The target is the bacterial toxin Doc: MTEPIWINLRVIKAFHDRQINEHGGLPGLRDEGLLLSALSRPENSYHYSDPKPDVAELAAAYGFGLAKNHPFNDANKRTALIAMRLFLKLNGYDLAASPEDKYKTIIRVAASDISENELAQWIRKNLEEIKS

The starting antibody Fv, numbered sequentially along each chain (H: heavy, L: light, target residues unprefixed): VH: EVQLVESGGGLVQPGRSLRLSCTASGFILSHEWMSWVRQAPGKGLEWVAEILSKAELGHTEYAESVKGRFTISRDDSKSIVYLQMNSLRTEDTALYYCTRPRVSDADKPGLISGYMDVWGKGTTVTVSS VL: DIQMTQSPSSVSASVGDRVTITCRASQSKSLFVNWYQQKPGKAPKLLIYATSTLQSGVPSRFSGSGSGTDFTLTISSLQPEDFASYFCQQGNKVPLTFGGGTKVEME

Folding the sequences together gives this model.
Amino acid sequence: MTEPIWINLRVIKAFHDRQINEHGGLPGLRDEGLLLSALSRPENSYHYSDPKPDVAELAAAYGFGLAKNHPFNDANKRTALIAMRLFLKLNGYDLAASPEDKYKTIIRVAASDISENELAQWIRKNLEEIKS
Amino acid sequence: EVQLVESGGGLVQPGRSLRLSCTASGFILSHEWMSWVRQAPGKGLEWVAEILSKAELGHTEYAESVKGRFTISRDDSKSIVYLQMNSLRTEDTALYYCTRPRVSDADKPGLISGYMDVWGKGTTVTVSS
Amino acid sequence: DIQMTQSPSSVSASVGDRVTITCRASQSKSLFVNWYQQKPGKAPKLLIYATSTLQSGVPSRFSGSGSGTDFTLTISSLQPEDFASYFCQQGNKVPLTFGGGTKVEME
């Protein structure tokens, strides 16, 4: 597969900015190292894994990393959801699950009720290809 | 209706200081990222500094050429962004624009491109003896 | 840092001409490019963002394309008001960087 379009630090901060402005919560980063870790994992996984991860596994890495690492003071779960959907959209897909199902899933990730692999399988089950 | 108005430019000697102001109207400044871009006479555009919104605790970034000498700050209650310029050099001579970058919005393509949709008219800084 | 190299530095053209301006980035991954027009004595004006998306109110004779390291701004049929300088810009990574500019002038 062609190398995916990656989400960078500036974009994630912009998403978080919007969530705080629209919904309130404590502003800013709690731990920058945890944010950088969450953003680097999908790209590292793509470059160093054999077989290479699919788009669902890469999106799950973003969502799991942001939800579990908790790099921001607030809005980590909502930012994780948006990052998963954006990554998929940039790479020709969309997540065809209800808003409620998306939210329940990311809560279970944050609570350690489902694994990163289980998140990837849920994404794969709900994956839609965007017509070109 | 959205406007950015810069002020505080002038003629100063090398080694001196100057503070630029950017007055914002027509939007909620505390929700916005803001930046400064400069243009030396007859030259291209150089990004100088940016300050993030209150949601990001006003985090700042600087071009290497000004780091340690310039400080961007904001006063959201007055709707003003500042650029404090210390230890000025002749190469800092430029027209300084206040700008509003967009990085995240409802339009999908704009989410990753980081563009500046609003520009002031600029204020001129001349550094010479 | 992502350097943006823009060419040509100037072009002489006539009304009705097709004008093409190129911009090359020093890095290729996940990069999108914005384009600005600047008339003498005026602030820059956004024309195109995210490589190919036309800003509201910008005439359709302007178009953008490109991928990887190579990006292009095209004016399909030059109009009198299009004589100006044009700048590419990346907003992906701090420091934000601009191309050196291209002056489009009347022959």

All structures and binding effects here are computed predictions, not measurements.

## Mutant 1

Q: H:W33 lies against R10, K13 and A14 and hydrogen-bonds to D17. H:A55 meets D17, I20 and the G28 backbone, while H:L111 touches F15 and L86. How does H:W33I + H:A55D + H:L111Y fare?

A: It scores far below the start, which remains the running best. No reliable binding mode emerges. Losing the broad indole or placing an acid beside D17 could hurt, but the three effects cannot be separated.

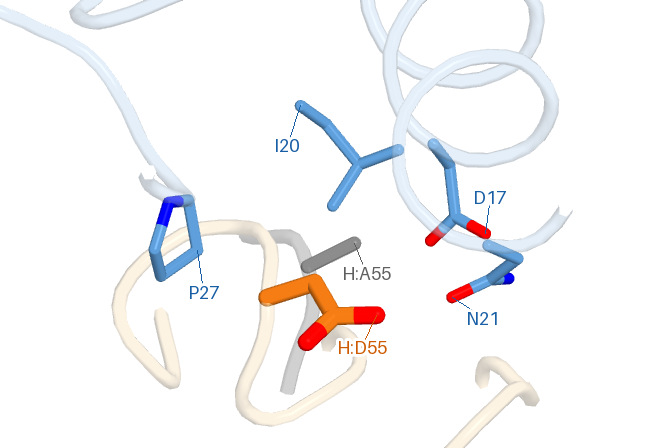
H:A55D is overlaid on the earlier pose near D17, I20, N21 and P27, with the old side chain gray, the new orange and target residues blue. In every panel, a dashed line is a polar contact in that particular model; a bond that most other predictions lack is treated as absent in the text.

## Mutant 2

Q: L:G91 hydrogen-bonds to R10 through its backbone. What does L:G91T do?

A: It scores above the start and becomes the running best. The backbone bond persists. H:V103 gains contact with F15, H:L111 with L90 and H:S113 with R10, while H:I112 loses its packing against V11 and L90. Threonine adds no target contact itself, so it may help by settling the neighboring loops.

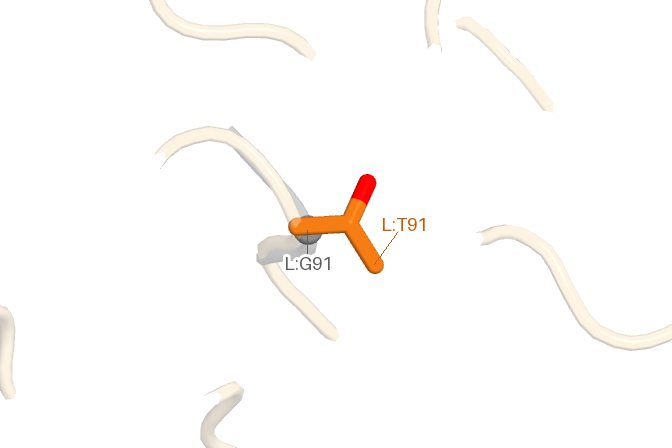
L:G91T is shown with no target residue near enough to draw.

## Mutant 3

Q: H:S113, in CDR-H3, rests against R10 and V11. What follows from H:S113Y?

A: The mutant scores below the running best. Tyrosine keeps both contacts and reaches A14, but H:E56 loses its hydrogen bond to the D17 backbone. The ring may nudge this target helix out of place.

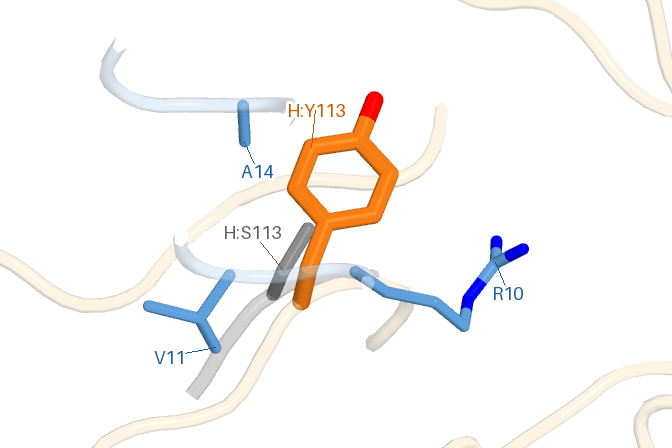
H:S113Y appears beside R10, V11 and A14.

## Mutant 4

Q: H:D107, in CDR-H3, forms a salt bridge with R85. Where does H:D107S land?

A: It scores far below the running best. Serine gives up the bridge and only grazes K89, suggesting that this basic patch needs a negatively charged partner.

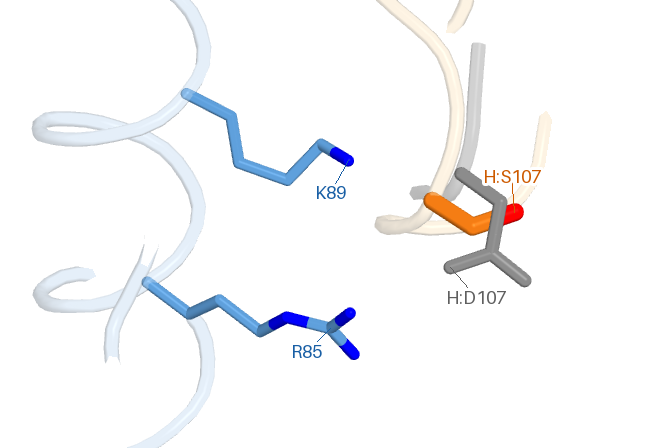
H:D107S is drawn with R85 and K89.

## Mutant 5

Q: L:S30, in CDR-L1, touches I5 and hydrogen-bonds to the W6 backbone. How does L:S30F compare?

A: This mutation scores far below the running best. Phenylalanine lies along E3, P4 and I5 without the hydrogen bond. Its bulk probably fits poorly beside the target's N-terminal stretch.

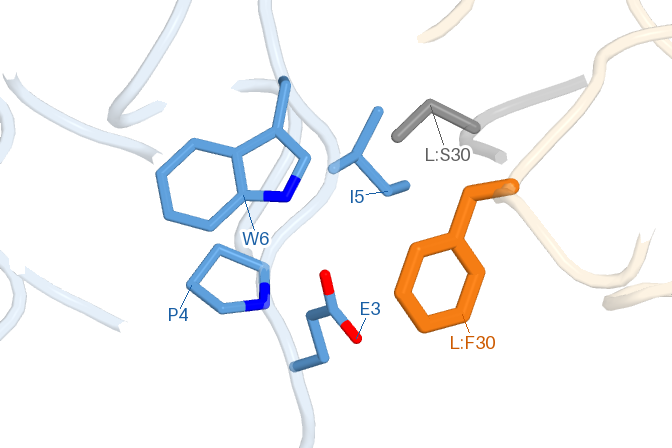
L:S30F sits near E3, P4, I5 and W6.

## Mutant 6

Q: H:S53 hydrogen-bonds to D17, whereas H:L52 and H:P101 have no lasting target contact. What happens with H:L52R + H:S53G + H:P101E?

A: The combination scores far below the running best. H:E101 forms a salt bridge with R10, but H:R52 brings positive charge near that arginine, and H:G53 loses D17. The binder shifts, with H:E56 reaching A14 and R18 as H:H31 leaves N21 and H:W33 leaves K13. The missing serine bond may contribute, though it is not tested alone.

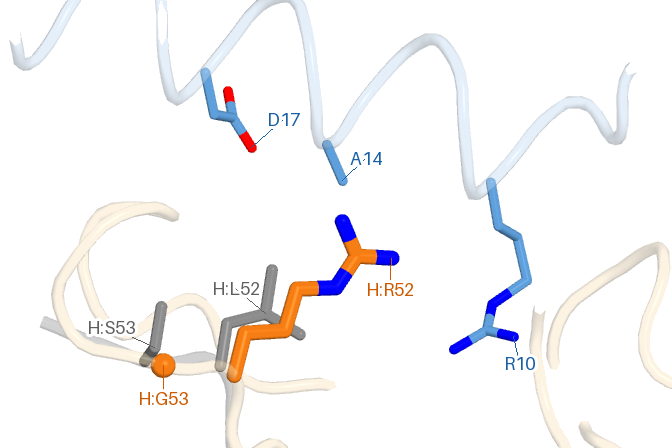
H:L52R and H:S53G appear with R10, A14 and D17, the old binder overlaid on the new pose.

## Mutant 7

Q: L:S30 contacts I5 and the W6 backbone. What is the effect of L:S30M?

A: It scores below the running best. Methionine leans on W6 and I7 without the hydrogen bond. Contacts form elsewhere with R18 and K89, but H:V103 loses F15, and H:L111 loses F15 and L86. Accommodating the longer side chain may pull CDR-H3 off this hydrophobic patch.

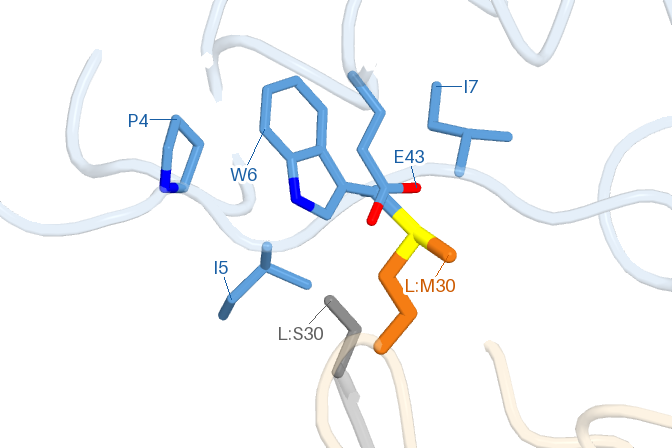
L:S30M is shown among P4, I5, W6, I7 and E43.

## Mutant 8

Q: H:H31, in CDR-H1, rests on N21 and makes a backbone hydrogen bond to it. How does H:H31S do?

A: Serine scores far below the running best, and the complex cannot be placed with confidence. Since serine could make the same backbone bond, the histidine ring probably matters for packing or loop shape.

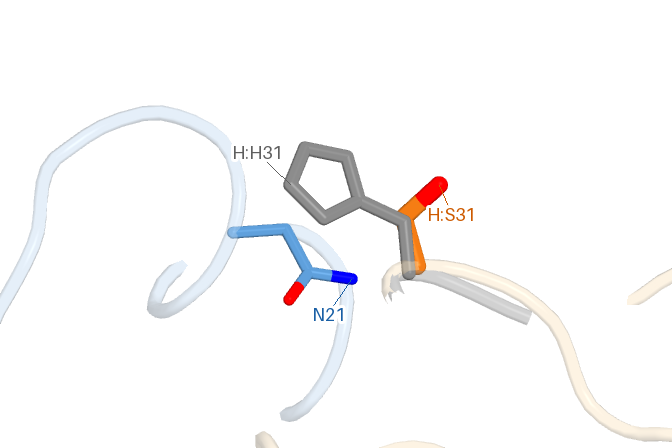
H:H31S is overlaid on the earlier pose beside N21.

## Mutant 9

Q: L:K93, in CDR-L3, only brushes R10. What comes of L:K93W?

A: The mutant scores far below the running best and has no dependable pose. Lysine's faint contact does not explain so large a drop.

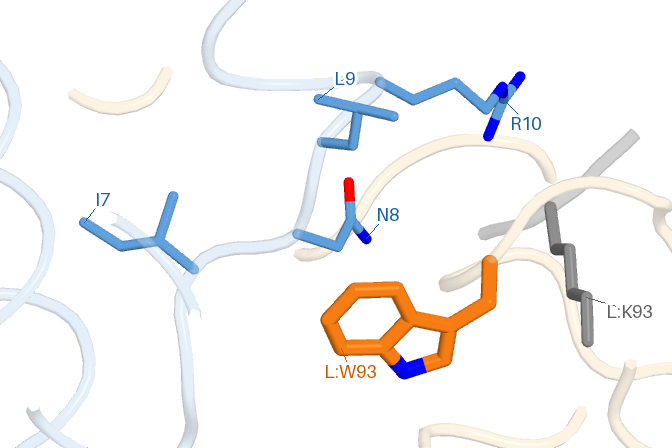
L:K93W appears with I7, N8, L9 and R10.

## Mutant 10

Q: H:E50, in CDR-H2, makes a salt bridge with R10. Where does H:E50Q rank?

A: It scores far below the running best, leaving the binding geometry uncertain. Glutamine is nearly the same size but neutral, so the negative charge is probably what counts.

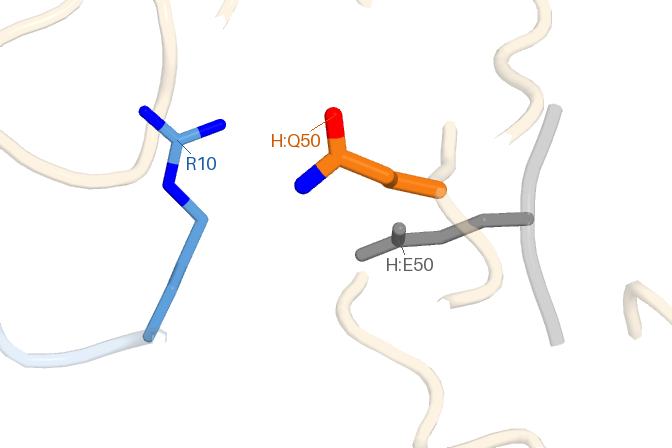
H:E50Q is drawn beside R10.

## Mutant 11

Q: H:A106, in CDR-H3, touches F15, while H:L52 and H:P101 lack steady target partners. How does H:L52R + H:P101E + H:A106L fare?

A: Together they score far below the running best. H:L106 reaches F15, I82 and L86, H:E101 pairs with R10, and H:R52 pairs with D17 while sitting near R10. However, H:W33 loses its K13 contact and D17 bond, and H:H31 its N21 bond. These losses may outweigh the new salt bridges and packing.

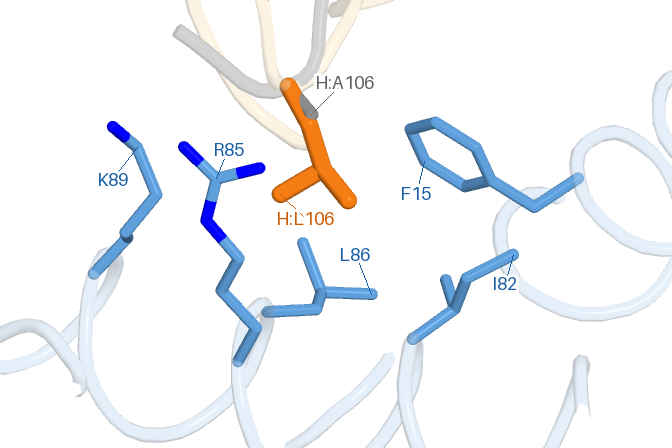
H:A106L is shown with F15, I82, R85, L86 and K89.

## Mutant 12

Q: H:S113 sits against R10 and V11. What does H:S113G do?

A: Glycine scores below the running best. It only skims V11, and although H:I112 regains V11, H:L111 loses L90. With tyrosine also unfavorable, the site seems to suit a small side chain.

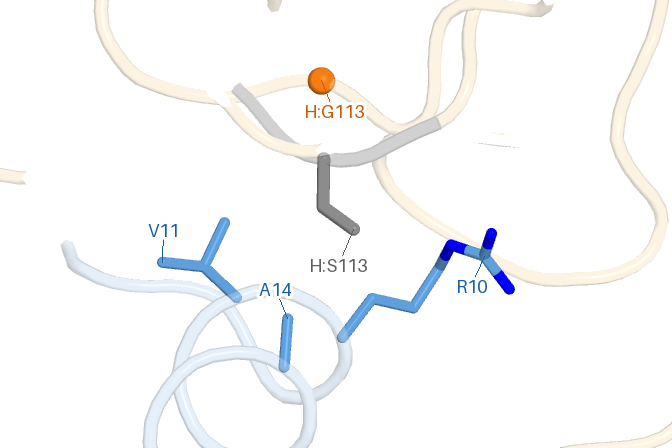
H:S113G appears near R10, V11 and A14.

## Mutant 13

Q: H:V103 touches A14 and F15, H:D107 pairs with R85, and H:L111 contacts V11, F15, L86 and L90. What follows from H:V103I + H:D107W + H:L111V?

A: This set scores far below the running best, with no trustworthy model of the complex. Given mutant 4, removing the aspartate is a plausible cause, though the other mutations may contribute.

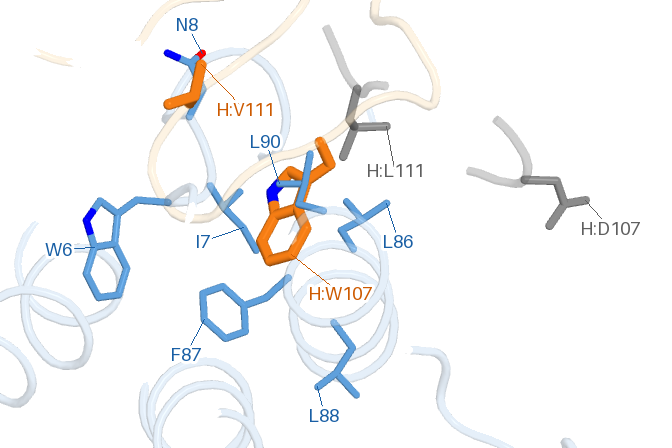
H:D107W and H:L111V are overlaid on the earlier pose near residues including W6, I7, L86 and L90.

## Mutant 14

Q: H:E56 hydrogen-bonds to target residue H16 and the D17 backbone, lying against that residue's like charge. H:A106 touches F15, and H:L52 has no stable contact. How does H:L52R + H:E56S + H:A106L compare?

A: It scores far above the running best, and all three mutations carry forward. H:S56 hydrogen-bonds to D17. H:L106 nestles among F15, I82, R85 and L86, its backbone bonding to K89. H:R52 sits near the positive R10 and K13, while H:L111 loses F15 and H:S113 loses R10. Mutant 11 shares the arginine and leucine, so relief of repulsion at D17 is a likely factor.

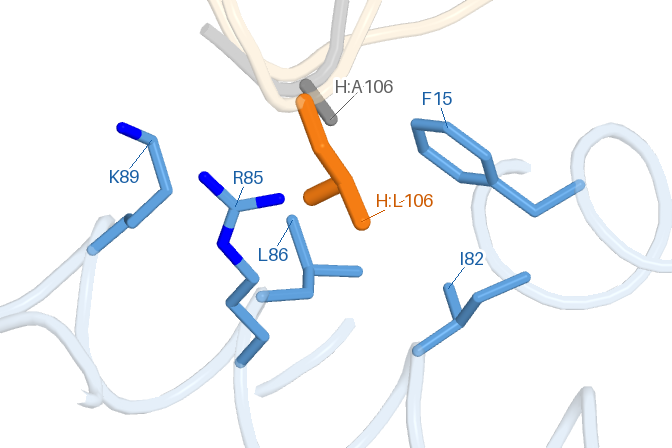
H:A106L is drawn among F15, I82, R85, L86 and K89.

## Mutant 15

Q: H:I112, in CDR-H3, now makes only glancing contact with V11. What happens with H:I112F?

A: It scores about level with the running best and is not kept. Phenylalanine finds no consistent partner, so apparently little is gained or lost.

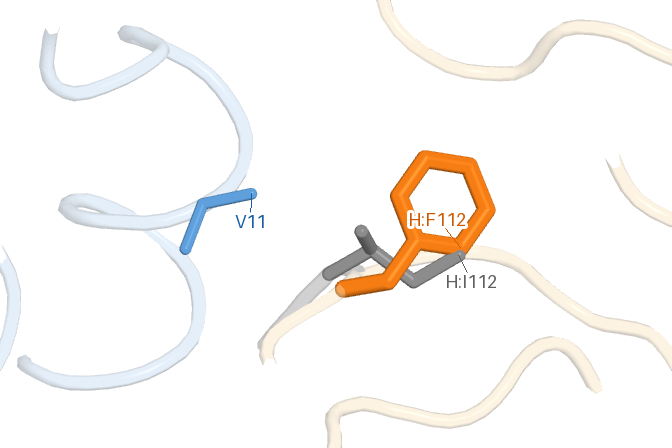
H:I112F is shown with V11.

## Mutant 16

Q: H:P101, in CDR-H3, has no persistent target contact. How does H:P101E do alone?

A: It scores above the running best and is kept. Glutamate forms a salt bridge with R10, which probably outweighs H:L106 losing I82. The same mutation appears in mutants 6 and 11, so a poor combination can contain a useful part. This design also differs from mutant 11 only by H:E56S, isolating a large benefit from that serine in this background.

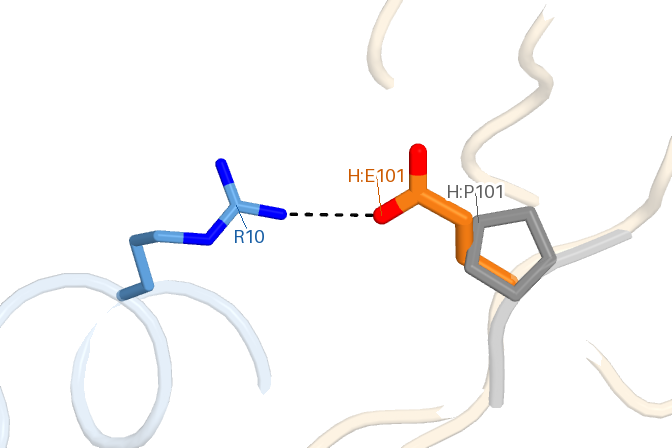
H:P101E appears beside R10.

## Mutant 17

Q: L:S30 still touches I5 and bonds to the W6 backbone. Where does L:S30G land?

A: It scores roughly even with the running best, so serine stays. Glycine hardly reaches I5 and lacks the hydrogen bond. That bond therefore seems dispensable, pointing to bulk as the trouble with phenylalanine and methionine.

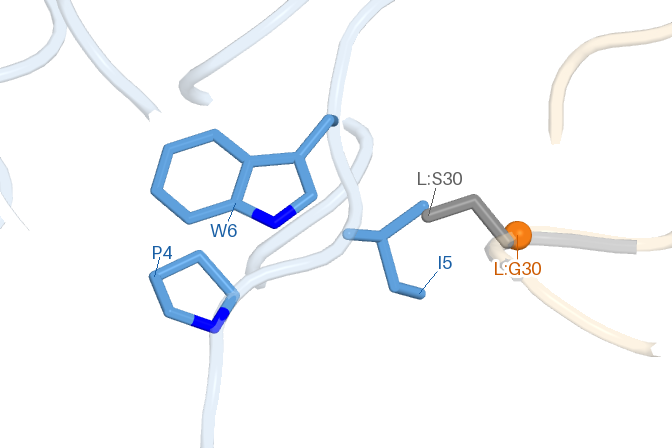
L:S30G is drawn with P4, I5 and W6.

## What the predictions favor

The best design is mutant 16, which carries H:L52R + H:E56S + H:P101E + H:A106L + L:G91T and scores far above the start: VH: EVQLVESGGGLVQPGRSLRLSCTASGFILSHEWMSWVRQAPGKGLEWVAEIRSKASLGHTEYAESVKGRFTISRDDSKSIVYLQMNSLRTEDTALYYCTRERVSDLDKPGLISGYMDVWGKGTTVTVSS VL: DIQMTQSPSSVSASVGDRVTITCRASQSKSLFVNWYQQKPGKAPKLLIYATSTLQSGVPSRFSGSGSGTDFTLTISSLQPEDFASYFCQQTNKVPLTFGGGTKVEME

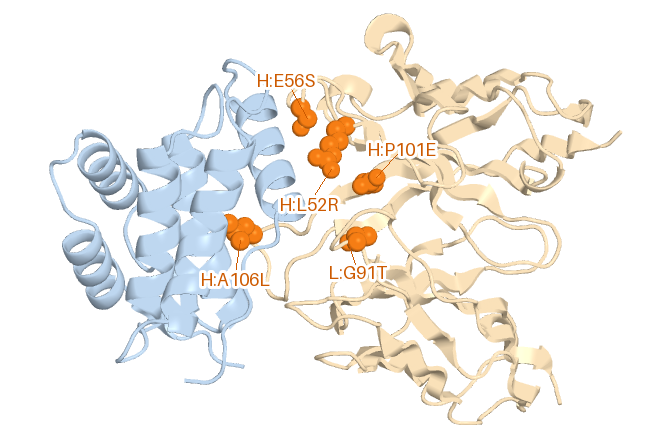
The whole final complex shows the target in pale blue, the binder in pale orange and the side chains changed from the start as orange spheres.

The predictions favor acids facing Doc's arginines, with H:E50 and H:E101 at R10 and H:D107 at R85. Around the acidic D17 they favor neutral hydrogen-bond donors, supplied by H:W33, H:S53 and H:S56. Histidine at H:31 is preferred to serine against N21, and threonine at L:91 to glycine.

Aliphatic side chains at H:103, H:106 and H:112 cover the hydrophobic patch around F15 and L86 in the final model, although no mutant isolates the contribution of H:L106, or that of H:R52. Small residues suit the apparently tight sites: serine at H:113, and serine or glycine at L:30.

The predictions argue against neutralizing H:E50 or H:D107, leaving an acid at H:56 beside D17, and placing large side chains at L:30 or H:113 or tryptophan at L:93. New contacts do not ensure better predicted binding, especially when the existing hold on D17 and N21 is disturbed.